The target is a DUF5675 domain-containing protein from Orenia, possibly a single domain of it, with the sequence: MNEIRVIRKEESEESILGEIYVDGEKVGYTLERTWKNNLPNESCIPPGEYKAFIKKKETSRWSYDVIQLEDVFKRTAIQIHVGNYPDDTQGCILVGKGKGKDAVWSSRDAFEELMSKIDSEELKVIVEYDNKKKRG

The starting binder is an antibody Fv with these heavy and light variable domains: VH: QVQLVQSGAEVKKPGASVKVSCKASGYTFTDYYMHWVRQAPGQGLEWMGEIKPKNDRTNYNEKFKSRVTMTRDTSTSTVYMELSSLRSEDTAVYYCARRSESDAFDLWGQGTTVTVSS VL: DIQMTQSPSSLSASVGDRVTITCRASQGIYSSLAWYQQKPGKAPKLLIYSASRLETGVPSRFSGSGSGTDFTFTISSLQPEDIATYYCQQYLGLPFTFGQGTKLEIK

Backbone model:
Amino acid sequence: MNEIRVIRKEESEESILGEIYVDGEKVGYTLERTWKNNLPNESCIPPGEYKAFIKKKETSRWSYDVIQLEDVFKRTAIQIHVGNYPDDTQGCILVGKGKGKDAVWSSRDAFEELMSKIDSEELKVIVEYDNKKKRG
Amino acid sequence: QVQLVQSGAEVKKPGASVKVSCKASGYTFTDYYMHWVRQAPGQGLEWMGEIKPKNDRTNYNEKFKSRVTMTRDTSTSTVYMELSSLRSEDTAVYYCARRSESDAFDLWGQGTTVTVSS
Amino acid sequence: DIQMTQSPSSLSASVGDRVTITCRASQGIYSSLAWYQQKPGKAPKLLIYSASRLETGVPSRFSGSGSGTDFTFTISSLQPEDIATYYCQQYLGLPFTFGQGTKLEIK
């Protein structure tokens, strides 16, 4: 089982920037929307541990395989996928090799690296806050 | 066929505005960011900004932010770039460019020459 | 802003020569670099993305390498139709920025 860990580091009015690890190895950065009471299409998801799986491109709207989280409280189709800004997602987790103000960059390269480190049919995605990073 | 077709050449006086159009065809217009890049005579390429056609979100290079406006019309698959308060140094070829999933510009319009002279 | 510096600014070579152009970023950009060819009077054309990946339909004589701050673009055997100005471009962050260009001429 591979473990993906998303650590939320910095929050602005528009986004949460974080870091993403696979089995303890840093892959890059993450971008999520801010917390809006778990509202569908508006909010990031609750922190926690989630079972996840590879959703094949043949059964999804994406042209590539994505990581989908299971059993996210009151949410559906929460995925890790490619994108740059908060409005490229409706509550999913975006990845990048670079970060900027409310943005991640080189998202495809980061996602491909992330996928290359997954060698198990079962995945766990852990989403948590960095206890020393509380910025408004 | 997949292409970006831009509006024709423009001649303007200093202080005027210009609005250049870029019509996309052959692909799903709302799936890709559209960018504008300009090239002054004998000079290199300069990124001006981007627009997300799906929701009108824009990001502009700070150099142009006070004078540039990018818009789109999803019913005609067209983006627009308007540059106001034109100066002679705004004389350039203006390109629209599609940003691919790899973040590089894989499709370019033919360019629109804007000449600013008194 | 991430500044991109190309070298040389111009160069002249014979058909069949190996041509090398370099691009340096003012800070690390991983592999977030593209190379474009611009023929006189034409729009730029993407040749290489992710520093080393060849765009579909681009001849295999073109290649790219490097990561971090130092990047190289190579034409393994120069052809007459390769007369152009070549640009590198970083896409790690906004504003996206281009190198100053390298004008390539055939002797």

Binder residues carry the prefix H: or L: and are numbered sequentially along each chain, not by an antibody scheme. Residues without a prefix belong to the target. Every structure and outcome here is computed, and nothing has been measured.

The site spans loops, strands and helices. The heavy chain gathers around Asn84, Tyr85 and the acidic pair Asp87 and Asp88, offering hydrogen bonds and the positive charges of H:Lys52 and H:Arg57, while H:Glu101 reaches Ser63 and Arg108. The light chain meets Lys97, Gly98, Trp105 and Ser106, along with the acidic helix residues Asp109 and Glu112. Each candidate is built on the current lead and compared with it, beginning with the starting design.

The first candidate carries L:S32N in CDR-L1, and it ranks far worse. L:Ser32 hydrogen-bonds to Ser106, whereas the asparagine variant yields no reliable model of the complex. Asparagine can also form hydrogen bonds, but its amide takes more room, which suggests that this position suits a small polar group.

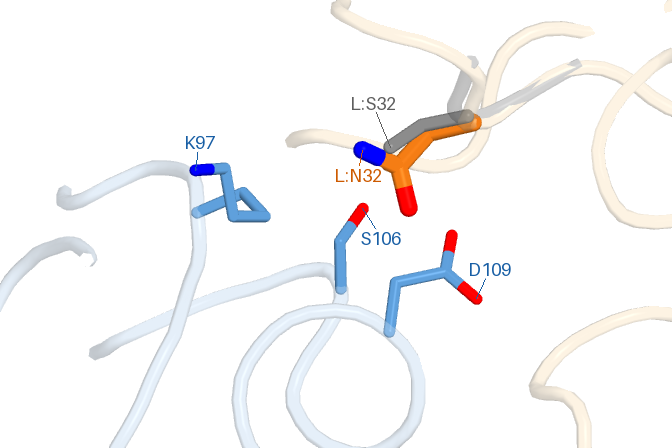
L:S32N, laid onto the earlier pose near Lys97, Ser106 and Asp109, with the old side chain gray, the new one orange and target residues blue. Dashes in these pictures mark polar contacts in a single prediction; the description keeps to bonds found in a majority of the models.

With H:R99S in CDR-H3 and L:S50R in CDR-L2 together, the modelled interface deteriorates sharply. In the lead, H:Arg99 hydrogen-bonds to Asn84 and L:Ser50 to Asp109; after the change, the binder cannot be placed with confidence. Serine may be too short to reach Asn84, and arginine may be too large beside Asp109 despite its complementary charge. Either mutation, or both, could be responsible.

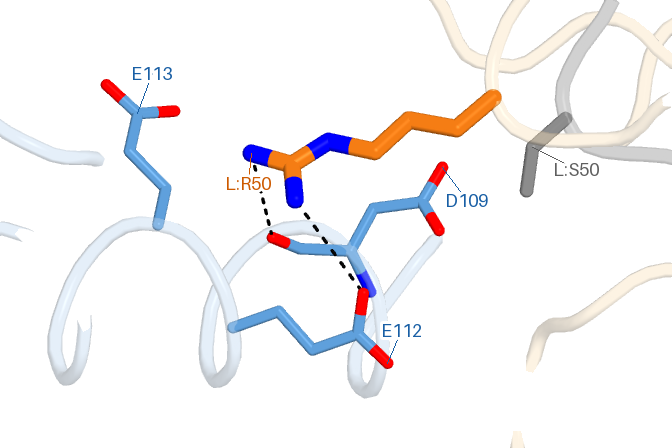
L:S50R, shown with Asp109, Glu112 and Glu113.

L:L94W, in CDR-L3, ranks far below the lead. The original leucine rests against Trp105, and with tryptophan in its place no dependable binding arrangement emerges. A second indole might seem a natural partner for Trp105, but stacking needs space and a suitable angle, and the broad, rigid ring probably finds neither.

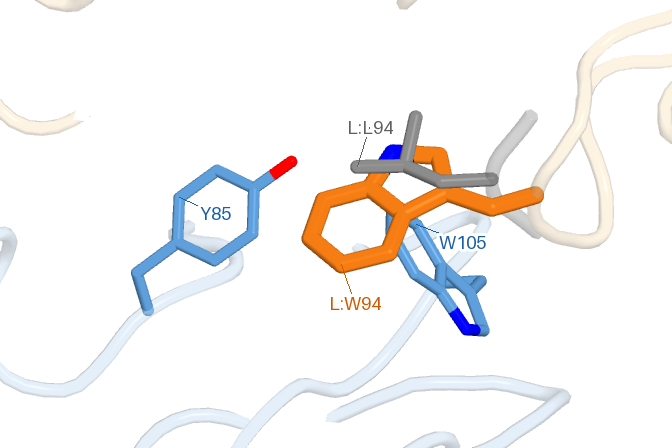
L:L94W, shown with Tyr85 and Trp105.

Next comes H:Y33W in CDR-H1, which also ranks much worse. H:Tyr33 lies against Tyr85 and hydrogen-bonds to Asp88, while the variant's position on the target is uncertain. Tryptophan preserves aromatic character but is wider, so crowding near Tyr85 is a plausible cause.

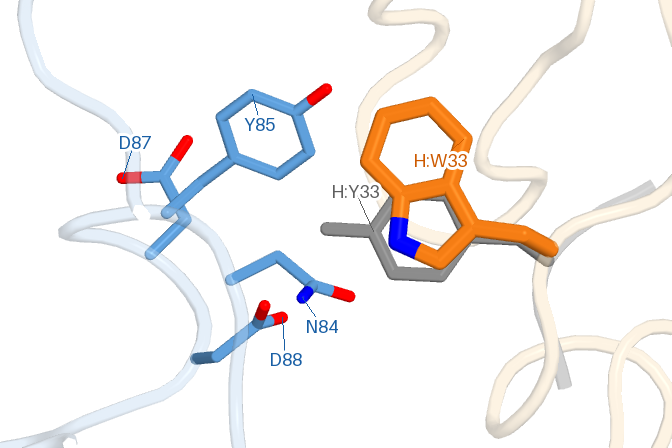
H:Y33W, shown with Asn84, Tyr85, Asp87 and Asp88.

At the same position, H:Y33R brings a large deterioration. The tyrosine's contacts with Tyr85 and Asp88 again give way to an unreliable model. Arginine could in principle pair with the nearby aspartates, but H:Lys52 and H:Arg57 already do so, and another long, positive side chain may be hard to accommodate. The starting design remains the lead.

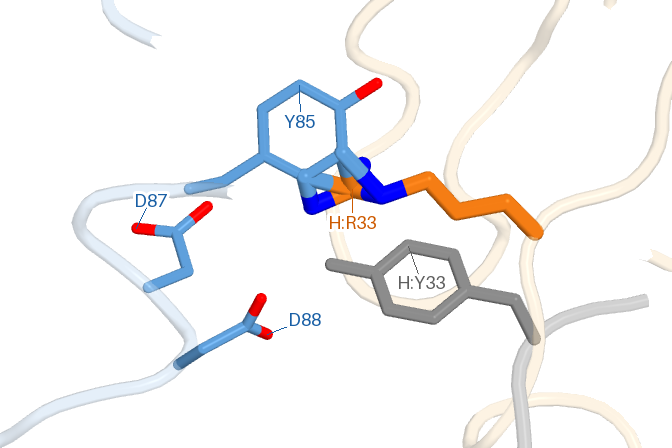
H:Y33R, shown with Tyr85, Asp87 and Asp88.

The candidate with H:D56G in CDR-H2 ranks better and becomes the current lead. Neither aspartate nor glycine makes a persistent contact with the target, so the contacts do not explain the gain. Glycine might ease the turn between H:Asn55 and H:Arg57, both of which engage Asp87, or removing a negative charge might help near an acidic surface.

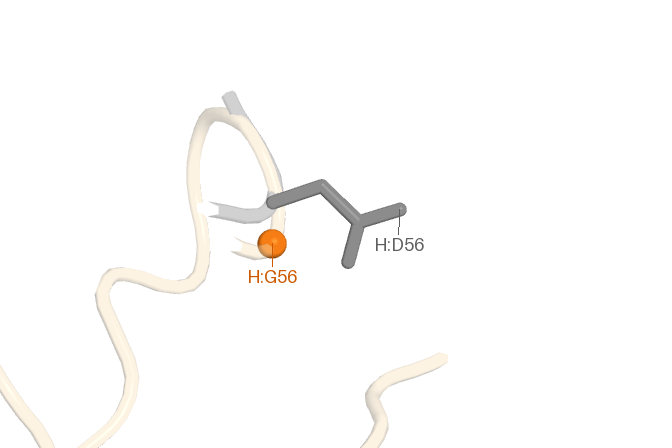
H:D56G, with no target residue close enough to be drawn.

When L:L33V in CDR-L1 is combined with L:L92I in CDR-L3, the modelled interface improves, and both are carried forward. Position L:33 has no lasting target contact before or after, and L:Ile92 lies against Lys97 and Gly98 just as the leucine does. Both new side chains branch close to the backbone and could subtly reshape their loops, but the contacts reveal no cause, and neither mutation can be credited alone.

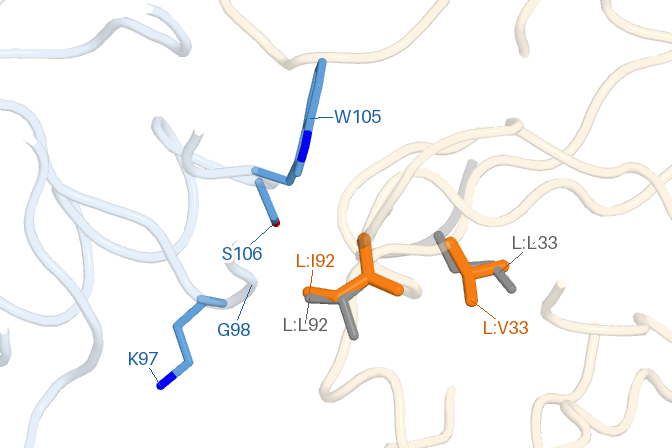
L:L92I and L:L33V, shown with Lys97, Gly98, Trp105 and Ser106.

L:Y91T, in CDR-L3, ranks worse than the current lead. The tyrosine sits against Ser106, whereas the smaller threonine only grazes Trp105. New contacts appear elsewhere: H:Asp103 meets Trp105, L:Tyr30 meets Gly98, and L:Arg53 forms a salt bridge with Asp109. However, H:Asn59 loses its hydrogen bond to Tyr85, and H:Glu101 loses its links to Ser63 and Arg108. The ring may therefore help seat both chains, with effects well beyond its immediate neighbour.

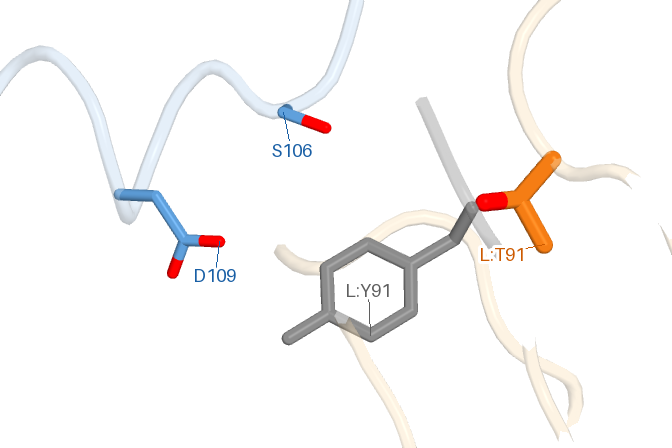
L:Y91T, shown with Ser106 and Asp109.

For L:L94F, the ranking falls steeply. Leucine's contact with Trp105 is replaced by a complex that cannot be modelled convincingly. Phenylalanine is smaller than tryptophan yet fares similarly, which suggests that the space beside Trp105 does not suit an aromatic ring at this position.

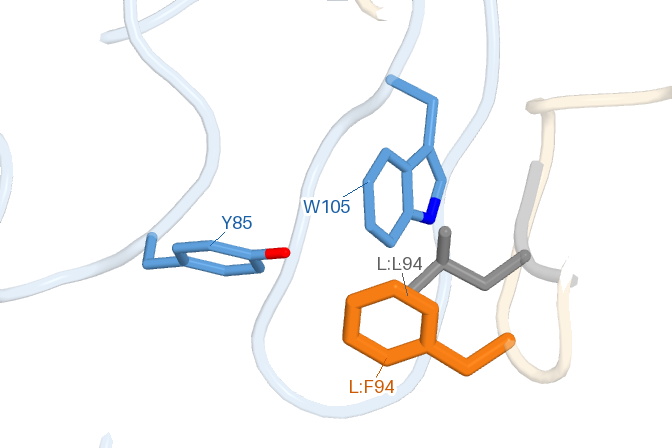
L:L94F, shown with Tyr85 and Trp105.

The pairing of L:S32E with L:G93R ranks far worse. In the lead, L:Ser32 bonds to Ser106 and L:Gly93 only brushes Trp105; the double mutant has no well-defined placement. Glutamate would put a larger, negative group near Asp109, while arginine adds bulk where there was no side chain. The outcome is consistent with the earlier L:S32N result, although the two mutations cannot be separated.

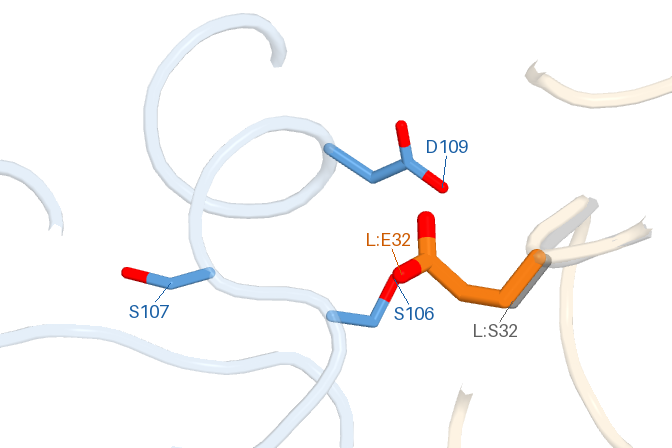
L:S32E, laid onto the earlier pose near Ser106, Ser107 and Asp109.

With L:Y30D in CDR-L1, the modelled interface improves, giving a new lead. Tyrosine simply lies along Lys97, whereas aspartate keeps that contact and adds a salt bridge. L:Tyr91 also gains contact with Asp109, while L:Phe96 loses contact with Trp105. The new carboxylate comes close to the like-charged Glu113, but pairing with the lysine appears to outweigh that cost.

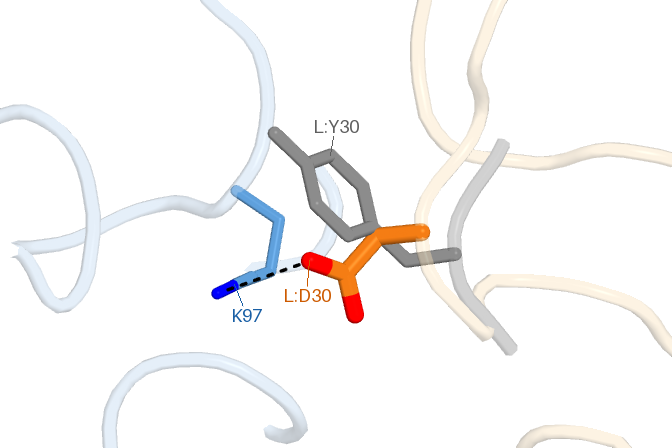
L:Y30D, shown with Lys97.

Introducing H:D103L in CDR-H3 makes the candidate rank much worse. The aspartate nestles against Ser106 and hydrogen-bonds to the backbone of Ser107 and Arg108, although it lies near the like-charged Asp109. With leucine, no trustworthy complex is predicted. Backbone amides at the start of a helix are good partners for a carboxylate, and a hydrocarbon side chain cannot satisfy them. Those bonds probably matter more than relief of the repulsion.

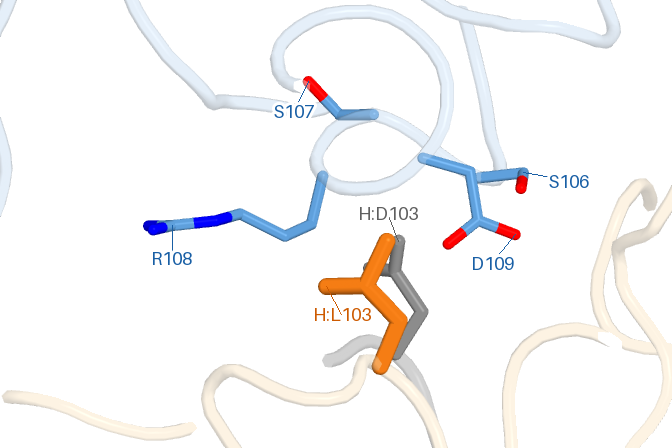
H:D103L, laid onto the earlier pose near Ser106, Ser107, Arg108 and Asp109.

H:Y33P ranks better and joins the current lead. The tyrosine touches Tyr85 and Asp88 and hydrogen-bonds to the latter, while proline makes no sustained target contact. Elsewhere, H:Arg57 gains a salt bridge with Glu14 and gives up its close packing with Asp87, though that salt bridge remains. L:Phe96 returns to Trp105, L:Tyr91 loses its packing with Asp109, and H:Asp103 is no longer close to that like charge.

The tyrosine's contacts are thus dispensable in the model, so their loss alone cannot explain the tryptophan and arginine results. A compact residue may let the surrounding loops settle more favorably, whereas those large replacements may obstruct them.

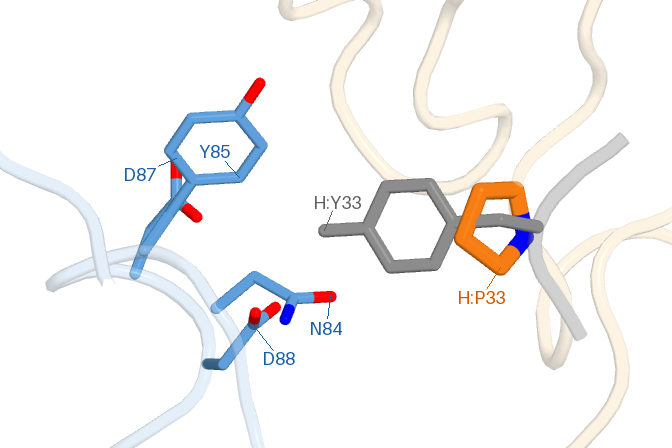
H:Y33P, shown with Asn84, Tyr85, Asp87 and Asp88.

Under H:D103S, the modelled interface deteriorates greatly. Serine makes only glancing contact with Ser106 and Ser107, and the aspartate's backbone hydrogen bonds disappear. The binder shifts on the target, and H:Arg57 loses its salt bridge with Asp87. Since both leucine and a small polar residue fare poorly, this position seems to need the reach and acceptor geometry of the carboxylate.

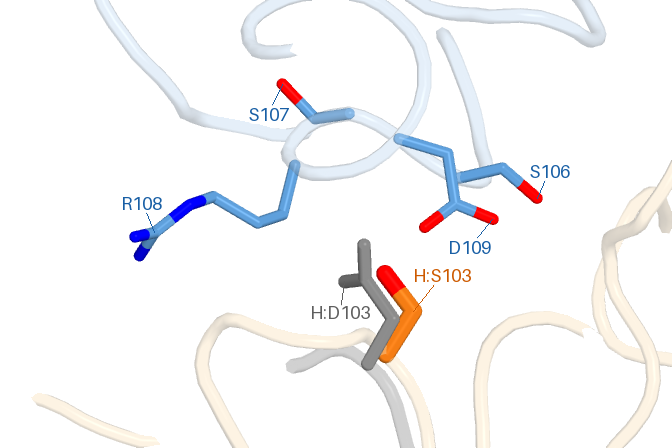
H:D103S, shown with Ser106, Ser107, Arg108 and Asp109.

L:L94P leaves the ranking essentially unchanged and is not carried forward. Proline maintains leucine's contact with Trp105, while H:Glu50 trades its packing with Tyr85 for packing with Trp105. Set beside the two aromatic substitutions, this suggests that a modest aliphatic side chain is enough here.

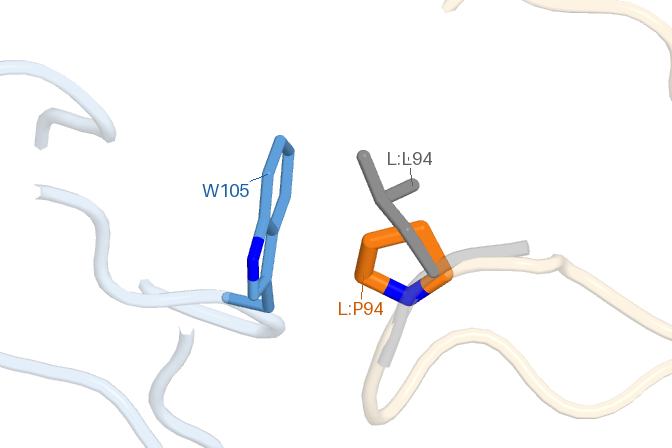
L:L94P, shown with Trp105.

The best design overall combines H:Y33P, H:D56G, L:Y30D, L:L33V and L:L92I. It ranks far better than the start, and its interface is predicted with confidence. Its sequences are: VH: QVQLVQSGAEVKKPGASVKVSCKASGYTFTDYPMHWVRQAPGQGLEWMGEIKPKNGRTNYNEKFKSRVTMTRDTSTSTVYMELSSLRSEDTAVYYCARRSESDAFDLWGQGTTVTVSS VL: DIQMTQSPSSLSASVGDRVTITCRASQGIDSSVAWYQQKPGKAPKLLIYSASRLETGVPSRFSGSGSGTDFTFTISSLQPEDIATYYCQQYIGLPFTFGQGTKLEIK

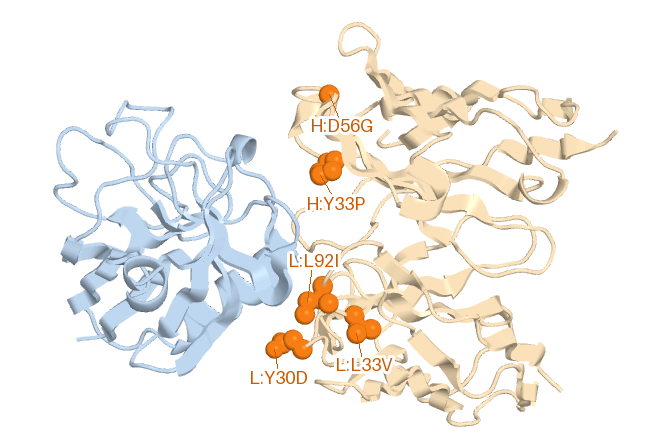
The whole final complex, with the target pale blue, the binder pale orange and side chains that differ from the start as orange spheres.

Against this target, the predictions favor well-placed polar groups with little added bulk. Aspartate is preferred at H:103 for the backbone of Ser107 and Arg108, and at L:30 for Lys97. A small hydroxyl suits L:32 beside Ser106 and Asp109, and tyrosine at L:91 reaches the same residues. Trp105 is best met by leucine or proline at L:94, alongside L:Phe96, with L:Ile92 against Lys97.

The final model also uses a polar network whose members are not tested individually. H:Lys52, H:Asn55 and H:Arg57 engage the acidic patch around Asp87, H:Glu50 and H:Asn59 bond to Tyr85, and H:Arg99 bonds to Asn84. H:Glu101 holds Ser63 and Arg108, while L:Ser50 and L:Arg53 meet Asp109 and Glu112. Without steady target contact, proline at H:33 and glycine at H:56 are also favored.

The predictions argue against aromatic rings at L:94, tryptophan or arginine at H:33, larger side chains at L:32, trimming L:Tyr91 to threonine and removing the carboxylate at H:103. An opposite charge nearby is not reason enough to add arginine, since the side chain must also fit.